Shaping a Minibinder to a YecA Family Protein

A lone tyrosine lies among the acidic and hydrophobic side chains of this site on a YecA family protein from Pasteurellaceae. The binder was a helical protein of 85 residues.

Target: MQQLDESLEDEELALLDDLLLEYGAERENGYNILSLSELDGLLTAILSSPELVAPNQWLPAIFDENAQESIPDENTFNLLLSLIFRHYNDVIQRLNSPLFYAYFDEGIDDFVILDSWCSGYIIGAKVSGWGNLPDKIQGQYDLIRSFAYFEGDDLNLDDHPSAKETQERAAKVEQAVMAIYQYFLTLRNR

Starting binder: MSRYEAEIYSLVQMFQGRSPETRERLADLFLEIVEYNLSKRRLRRMLRKLEAMTPEELEAWLDRMETFPDNDPEAFKRGIRELLA

Structure prediction before any mutation:
Amino acid sequence: MQQLDESLEDEELALLDDLLLEYGAERENGYNILSLSELDGLLTAILSSPELVAPNQWLPAIFDENAQESIPDENTFNLLLSLIFRHYNDVIQRLNSPLFYAYFDEGIDDFVILDSWCSGYIIGAKVSGWGNLPDKIQGQYDLIRSFAYFEGDDLNLDDHPSAKETQERAAKVEQAVMAIYQYFLTLRNR
Amino acid sequence: MSRYEAEIYSLVQMFQGRSPETRERLADLFLEIVEYNLSKRRLRRMLRKLEAMTPEELEAWLDRMETFPDNDPEAFKRGIRELLA
């Protein structure tokens, strides 16, 4: 098993995505993690936060209380945990890098799927207990929230953004994430 | 087949509550909607709603949806929106 500080290879990312989809918690309100993209968004918000958010606060978004019983064997459960924490450490590295990027899902023809990642980020913000934000930072948060999908949200199948537009939206989300993170770093001031 | 299309197919096959024949009909139908670029979460929600149908309800729904792309594309979109509502 690789050290927990080593980033996942492409095959390991695909495995993590598959395991989350198969074994992830179900929530009626949609406040749960079912994909790599949603996990990446969740962890980005948690790791941006001005105070440490312990695993016992965010793991319930990923696992039901009976997860060990529902996953077929102990090795699979431990593998999933290992992949999650290796990805956690990767997010730390990306937040502190000169060019942050998000693990967005991809549709056909280079279309960037935004709702999964943004939903994960919003869940992470709620788990972290983010309070009131200054107006400029609130605007960045609201941009990210505008792309999220939760139970009961409307779907407009007649709105067909181009792949280029989705790539531009993705860049704006990444910029918003960094603006919020930089603001939170000023609160840490240590 | 694109990676996204392969993911759609795999997602449909994970819903074991229906016969292999029915899952193939669902997979074919879900591949008709690739241009909407729906997230896996949205596709999974559709499949959960379809899984909750009686066999008679699902058969009727599938019969209509399989006809709509050629005859009434707007009715096709309505069927998807209603399922996700």

All structures and binding outcomes here were predicted, not measured. Each variant was built on the running best, initially the starting binder.

With the running best as the baseline, K40F+E74D sharply lowered predicted affinity. Binder Lys40, in helix 3, had formed a salt bridge with target Asp17, which phenylalanine could not replace. Asp74 made no steady contact, and two hydrophobic contacts elsewhere disappeared.

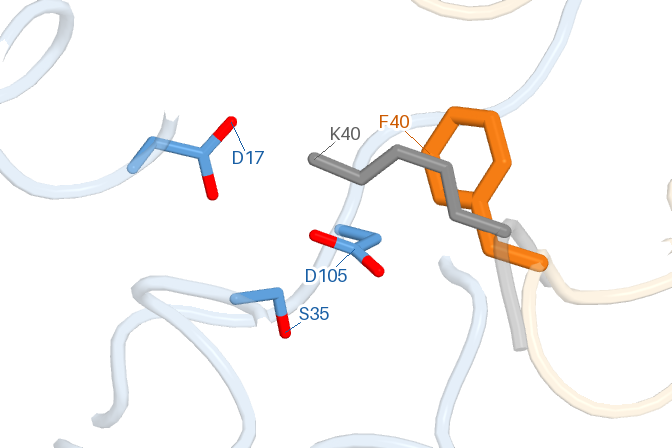
K40F near target Asp17, Ser35 and Asp105, with the old side chain gray, the new orange and target residues blue. Throughout, dashed lines are the polar contacts of just the one model drawn; the discussion ignores those that don't recur across predictions.

The E35D+L38M+K40D+E74D variant seemed, in the model, to bind far less strongly. Binder Asp40 put a negative charge where lysine had paired with target Asp17, and Met38 lost the packing against target Leu157. The pose shifted, and although Asp74 hydrogen-bonded to target His160, this evidently did not compensate.

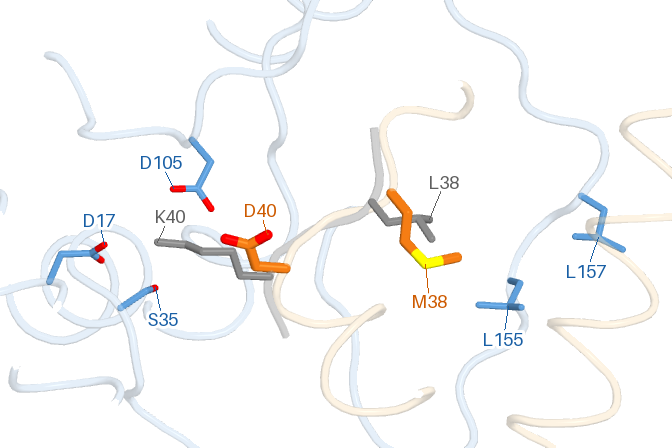
K40D and L38M near target Asp17, Leu155 and Leu157.

The predicted verdict on R3K+Q16R+Y36F+R42I was improved binding, and it became the running best. Binder Ile42 gave up arginine's salt bridge to target Asp115 but still packed against target Tyr149 and Leu155, a pair that may suit a compact hydrophobic partner. Phe36 only grazed target His160, and positions 3 and 16 made no steady contact. No single mutation could be credited.

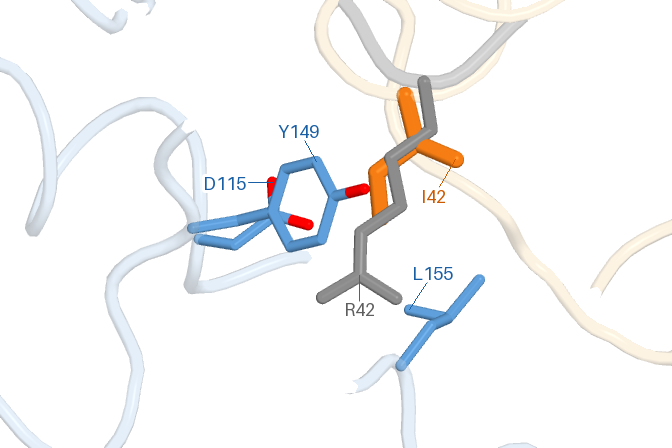
R42I beside target Asp115, Tyr149 and Leu155.

The binder with S2H+F15V+R41K+R44M was expected to bind about as avidly as the running best, and was not kept. Binder Lys41 preserved the salt bridge to target Glu38 with fewer hydrogen bonds. Met44 lost the bridge to target Glu26 but still covered target Leu21. New packing of His2 against target Ile108 may have offset the losses.

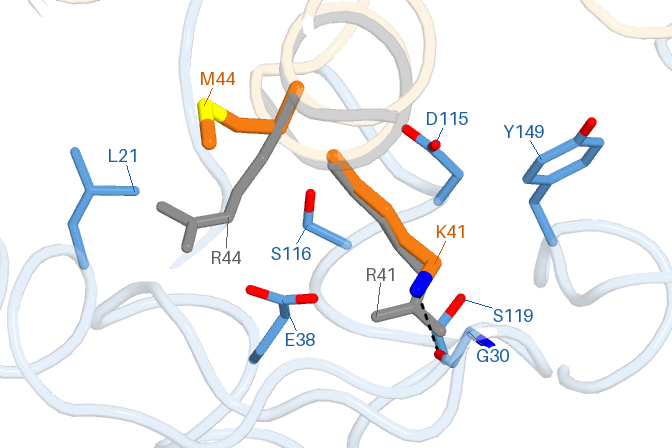
R41K and R44M near target Leu21, Glu38, Ser119 and Tyr149.

Against the running best, E35Q+N37A+L38I+R44H greatly lowered predicted affinity. In the binder's loop, Asn37 had hydrogen-bonded to the backbone of target Ile108 and rested against Phe111; alanine did neither. His44 touched target Leu34 but no longer reached Leu21 or Glu26. Packing of binder Ile38 against target Leu157 was apparently insufficient recompense.

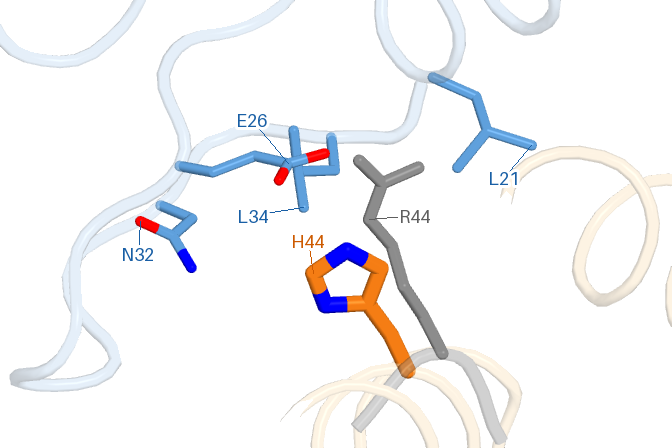
R44H near target Leu21, Glu26 and Leu34.

The R41Y+R44K variant appeared to bind less strongly in the prediction. Binder Tyr41 packed broadly but lost arginine's hydrogen bonds and its salt bridge to target Glu38. Lys44 lost the bridge to target Glu26. Since the variant with Lys41 and Met44 had held level, the missing charge at 41 was the likelier cause.

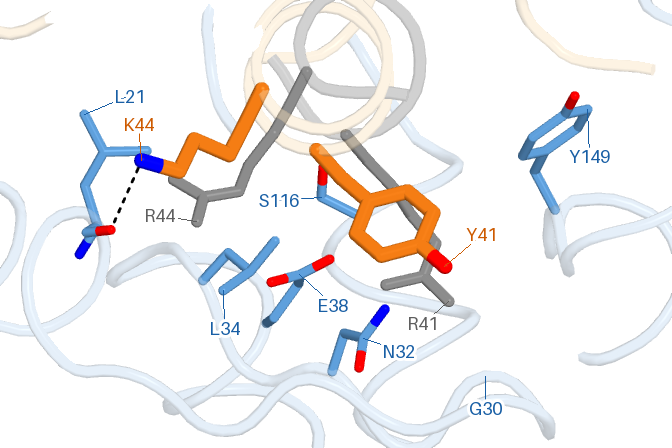
R41Y and R44K near target Leu21, Leu34, Glu38 and Tyr149.

For I33M+A52K, the computed verdict was improved binding, and both mutations were carried forward. Binder Ala52 had made no steady contact, whereas lysine reached target Glu28 and extended the salt bridges along helix 3. This plausibly explained the gain, although Met33, away from the interface, might have contributed indirectly.

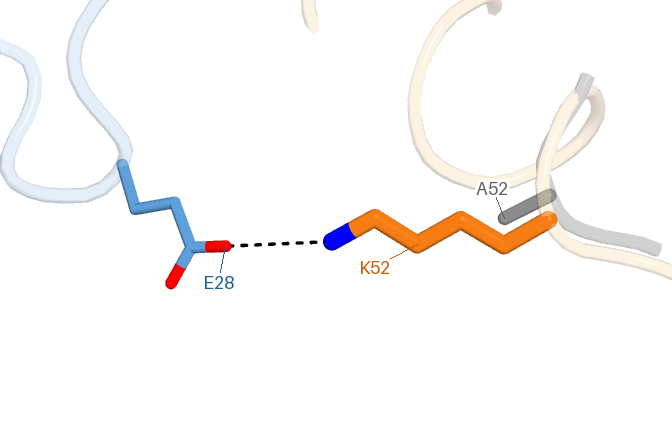
A52K beside target Glu28.

The binder with Y4N+F36L was expected to bind less avidly than the running best. Binder Tyr4 had covered target Gly107, Ile108 and Ile113, while Phe36 now lay against target Leu157 and His160. Neither smaller replacement held a contact, suggesting that the rings supplied useful reach and surface.

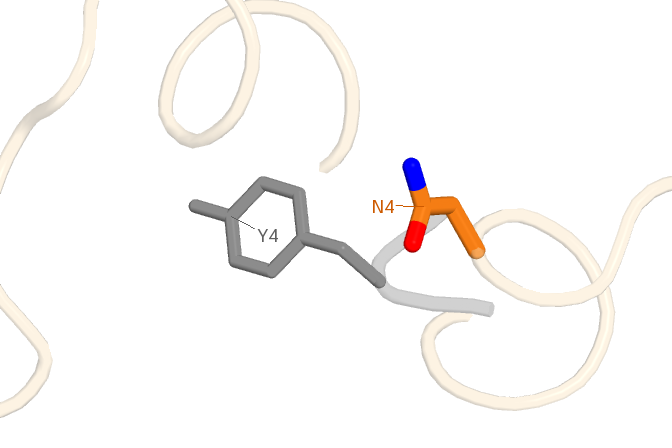
Y4N, with the old binder laid onto the new pose and no target residue near enough to draw.

Relative to the running best, I42L+R81Y lowered predicted affinity severely. No reliable pose emerged, so contacts could not explain the result. Leucine branches differently from isoleucine and may have fitted poorly against target Tyr149 and Leu155, but the bulky binder Tyr81 in helix 5 could equally have been responsible.

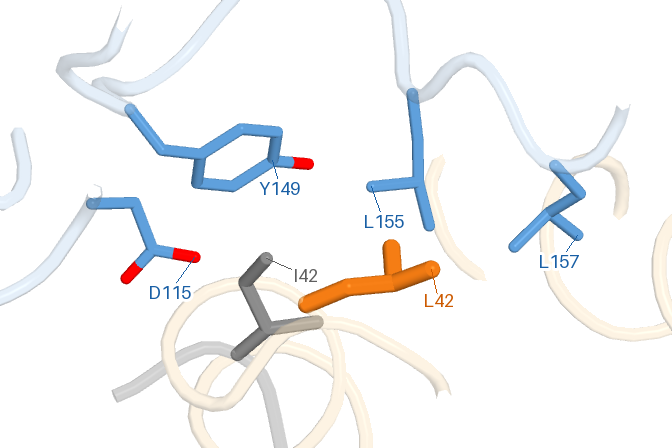
I42L, laid onto the earlier pose, near target Asp115, Tyr149, Leu155 and Leu157.

The L11V+L38E+I42V+R44S variant seemed to bind far less strongly, and the model could not place it with confidence. Three mutations shortened side chains that had packed against target Leu21, Leu34, Tyr149 or Leu155. The fourth put a negative charge at binder position 38, formerly against target Leu155. Their effects could not be separated.

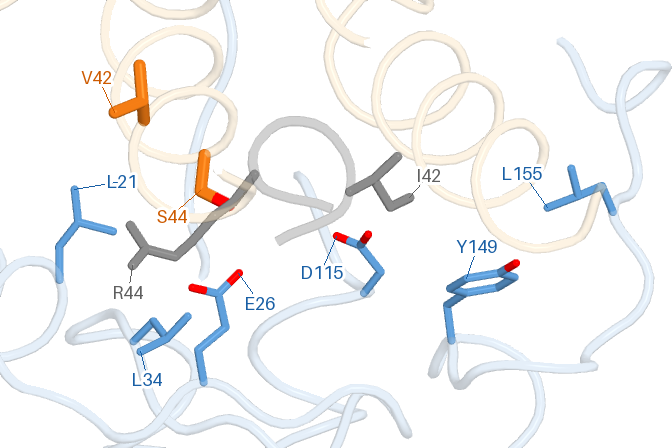
R44S and I42V with target Leu21, Glu26, Tyr149 and Leu155.

The predicted verdict on Y4H+F36L+R45N+E74R was greatly reduced binding. Binder His4 merely brushed the target, and Leu36 again made no steady contact. Asn45 exchanged a salt bridge with target Glu151 for hydrogen bonds to it and Tyr149. Arg74 removed a like charge near target Asp158 but found no partner.

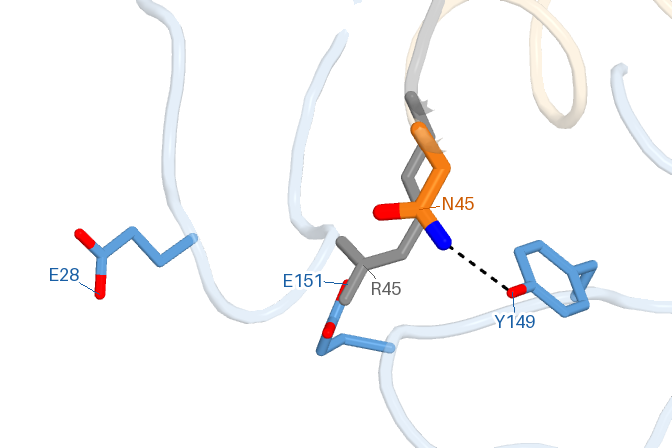
R45N near target Glu28, Tyr149 and Glu151.

The binder with N37L+L38F+K52E+K77D was expected to bind far less avidly. Its two charge reversals removed salt bridges to target Glu28 and Asp158, while Leu37 could not donate the side-chain hydrogen bond to target Ile108. The pose moved, and none of the four new residues held a contact.

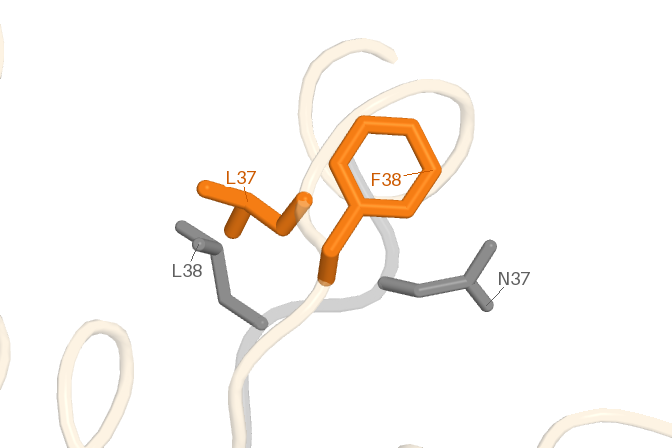
N37L and L38F, with the old binder laid onto the new pose and no target residue close enough to show.

With the running best as the baseline, S2N+Y4H+L11F+R81L sharply lowered computed affinity. Binder His4 kept target Gly107 and Ile108 but lost Ile113, and binder Val34 also left Ile108. Phe11 retained target Leu21, and Leu81 packed against target Leu155 and Leu157, so the contacts only partly explained the drop.

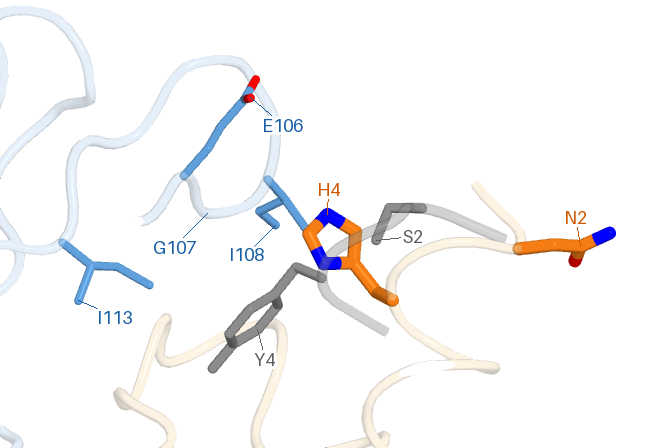
Y4H and S2N near target Gly107, Ile108 and Ile113.

In the model, the Y4A+R48K variant seemed to bind much less strongly. Binder Ala4 left the patch around target Ile108 largely uncovered. Lys48 kept its charge yet lost the salt bridge and packing with target Glu26, perhaps because lysine is shorter and lacks arginine's broad guanidinium group.

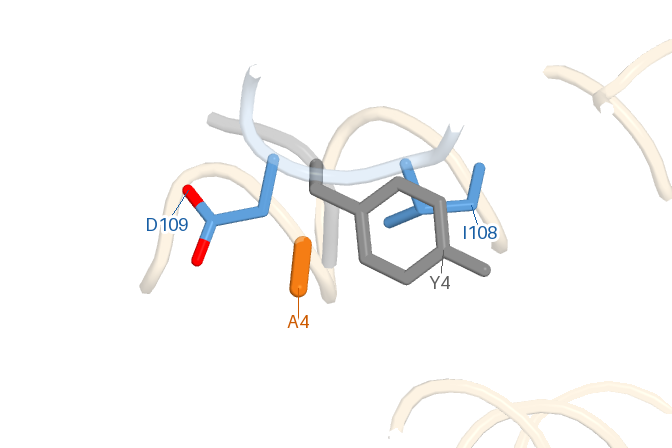
Y4A near target Ile108 and Asp109, with the old binder laid onto the new pose.

The computed verdict on S39T+R48K was much reduced binding. Binder Thr39 preserved the hydrogen bond to target Asp115 and added packing there and on Ile113. Lys48 again missed target Glu26, and binder Arg44 lost packing too. The repeated loss pointed to position 48, though crowding by threonine remained possible.

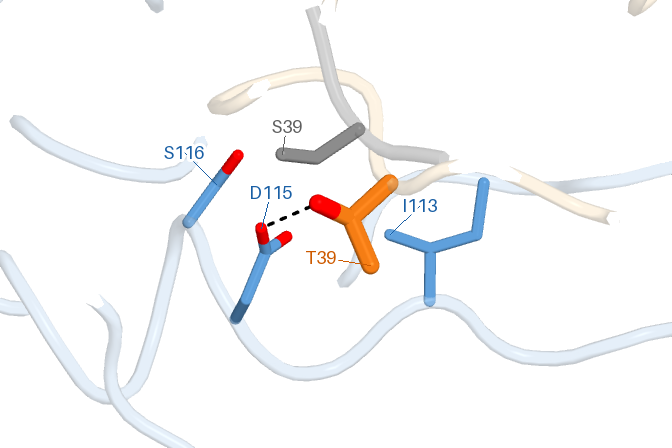
S39T beside target Ile113, Asp115 and Ser116.

The binder with S2M+L11F+K40R+L84F was expected to bind far less avidly than the running best. Binder Arg40 bridged both target Asp17 and Asp105, and Phe84 packed against target Tyr149 and Leu155. Binder Leu38 lost target Leu155 and Arg41 lost a hydrogen bond, but the contacts did not account for so large a fall.

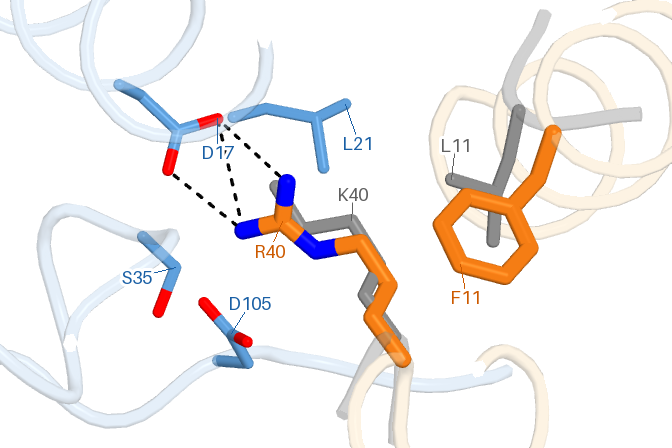
K40R and L11F near target Asp17, Leu21 and Asp105.

The best design overall carried R3K+Q16R+I33M+Y36F+R42I+A52K. It was predicted to bind far better than the starting binder, with a confidently modelled interface.

Final binder: MSKYEAEIYSLVQMFRGRSPETRERLADLFLEMVEFNLSKRILRRMLRKLEKMTPEELEAWLDRMETFPDNDPEAFKRGIRELLA

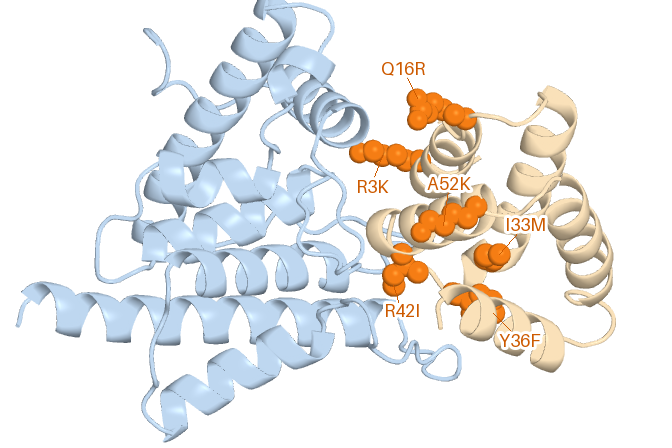
The final complex, with the target pale blue, the binder pale orange and the changed side chains as orange spheres.

The predictions favored a positively charged helix 3 facing the target's acids. Binder Lys40 paired with target Asp17, Arg41 with Glu38, Arg44 and Arg48 with Glu26, Arg45 with Glu151, and Lys52 with Glu28. Binder Lys77 added a bridge to target Asp158. Lysine at 41 and methionine at 44 were tolerated within one variant, whereas 48 appeared to need arginine.

Around these charges, the predictions favored closely fitted hydrophobic groups: binder Tyr4 on target Ile108 and Ile113, Leu11 on Leu21, Phe36 on Leu157 and His160, Leu38 on Leu155, and Ile42 on Tyr149 and Leu155. Small polar residues suited the binder's loop, where Asn37 bonded to the backbone of target Ile108 and Ser39 to Asp115.

Because mutations always came in groups, these preferences remained inferences. The predictions argued against shrinking the rings at 4 and 36, disturbing loop positions 37 to 39, replacing the lysines with acids, or assuming that a bulkier residue with more contacts would bind better.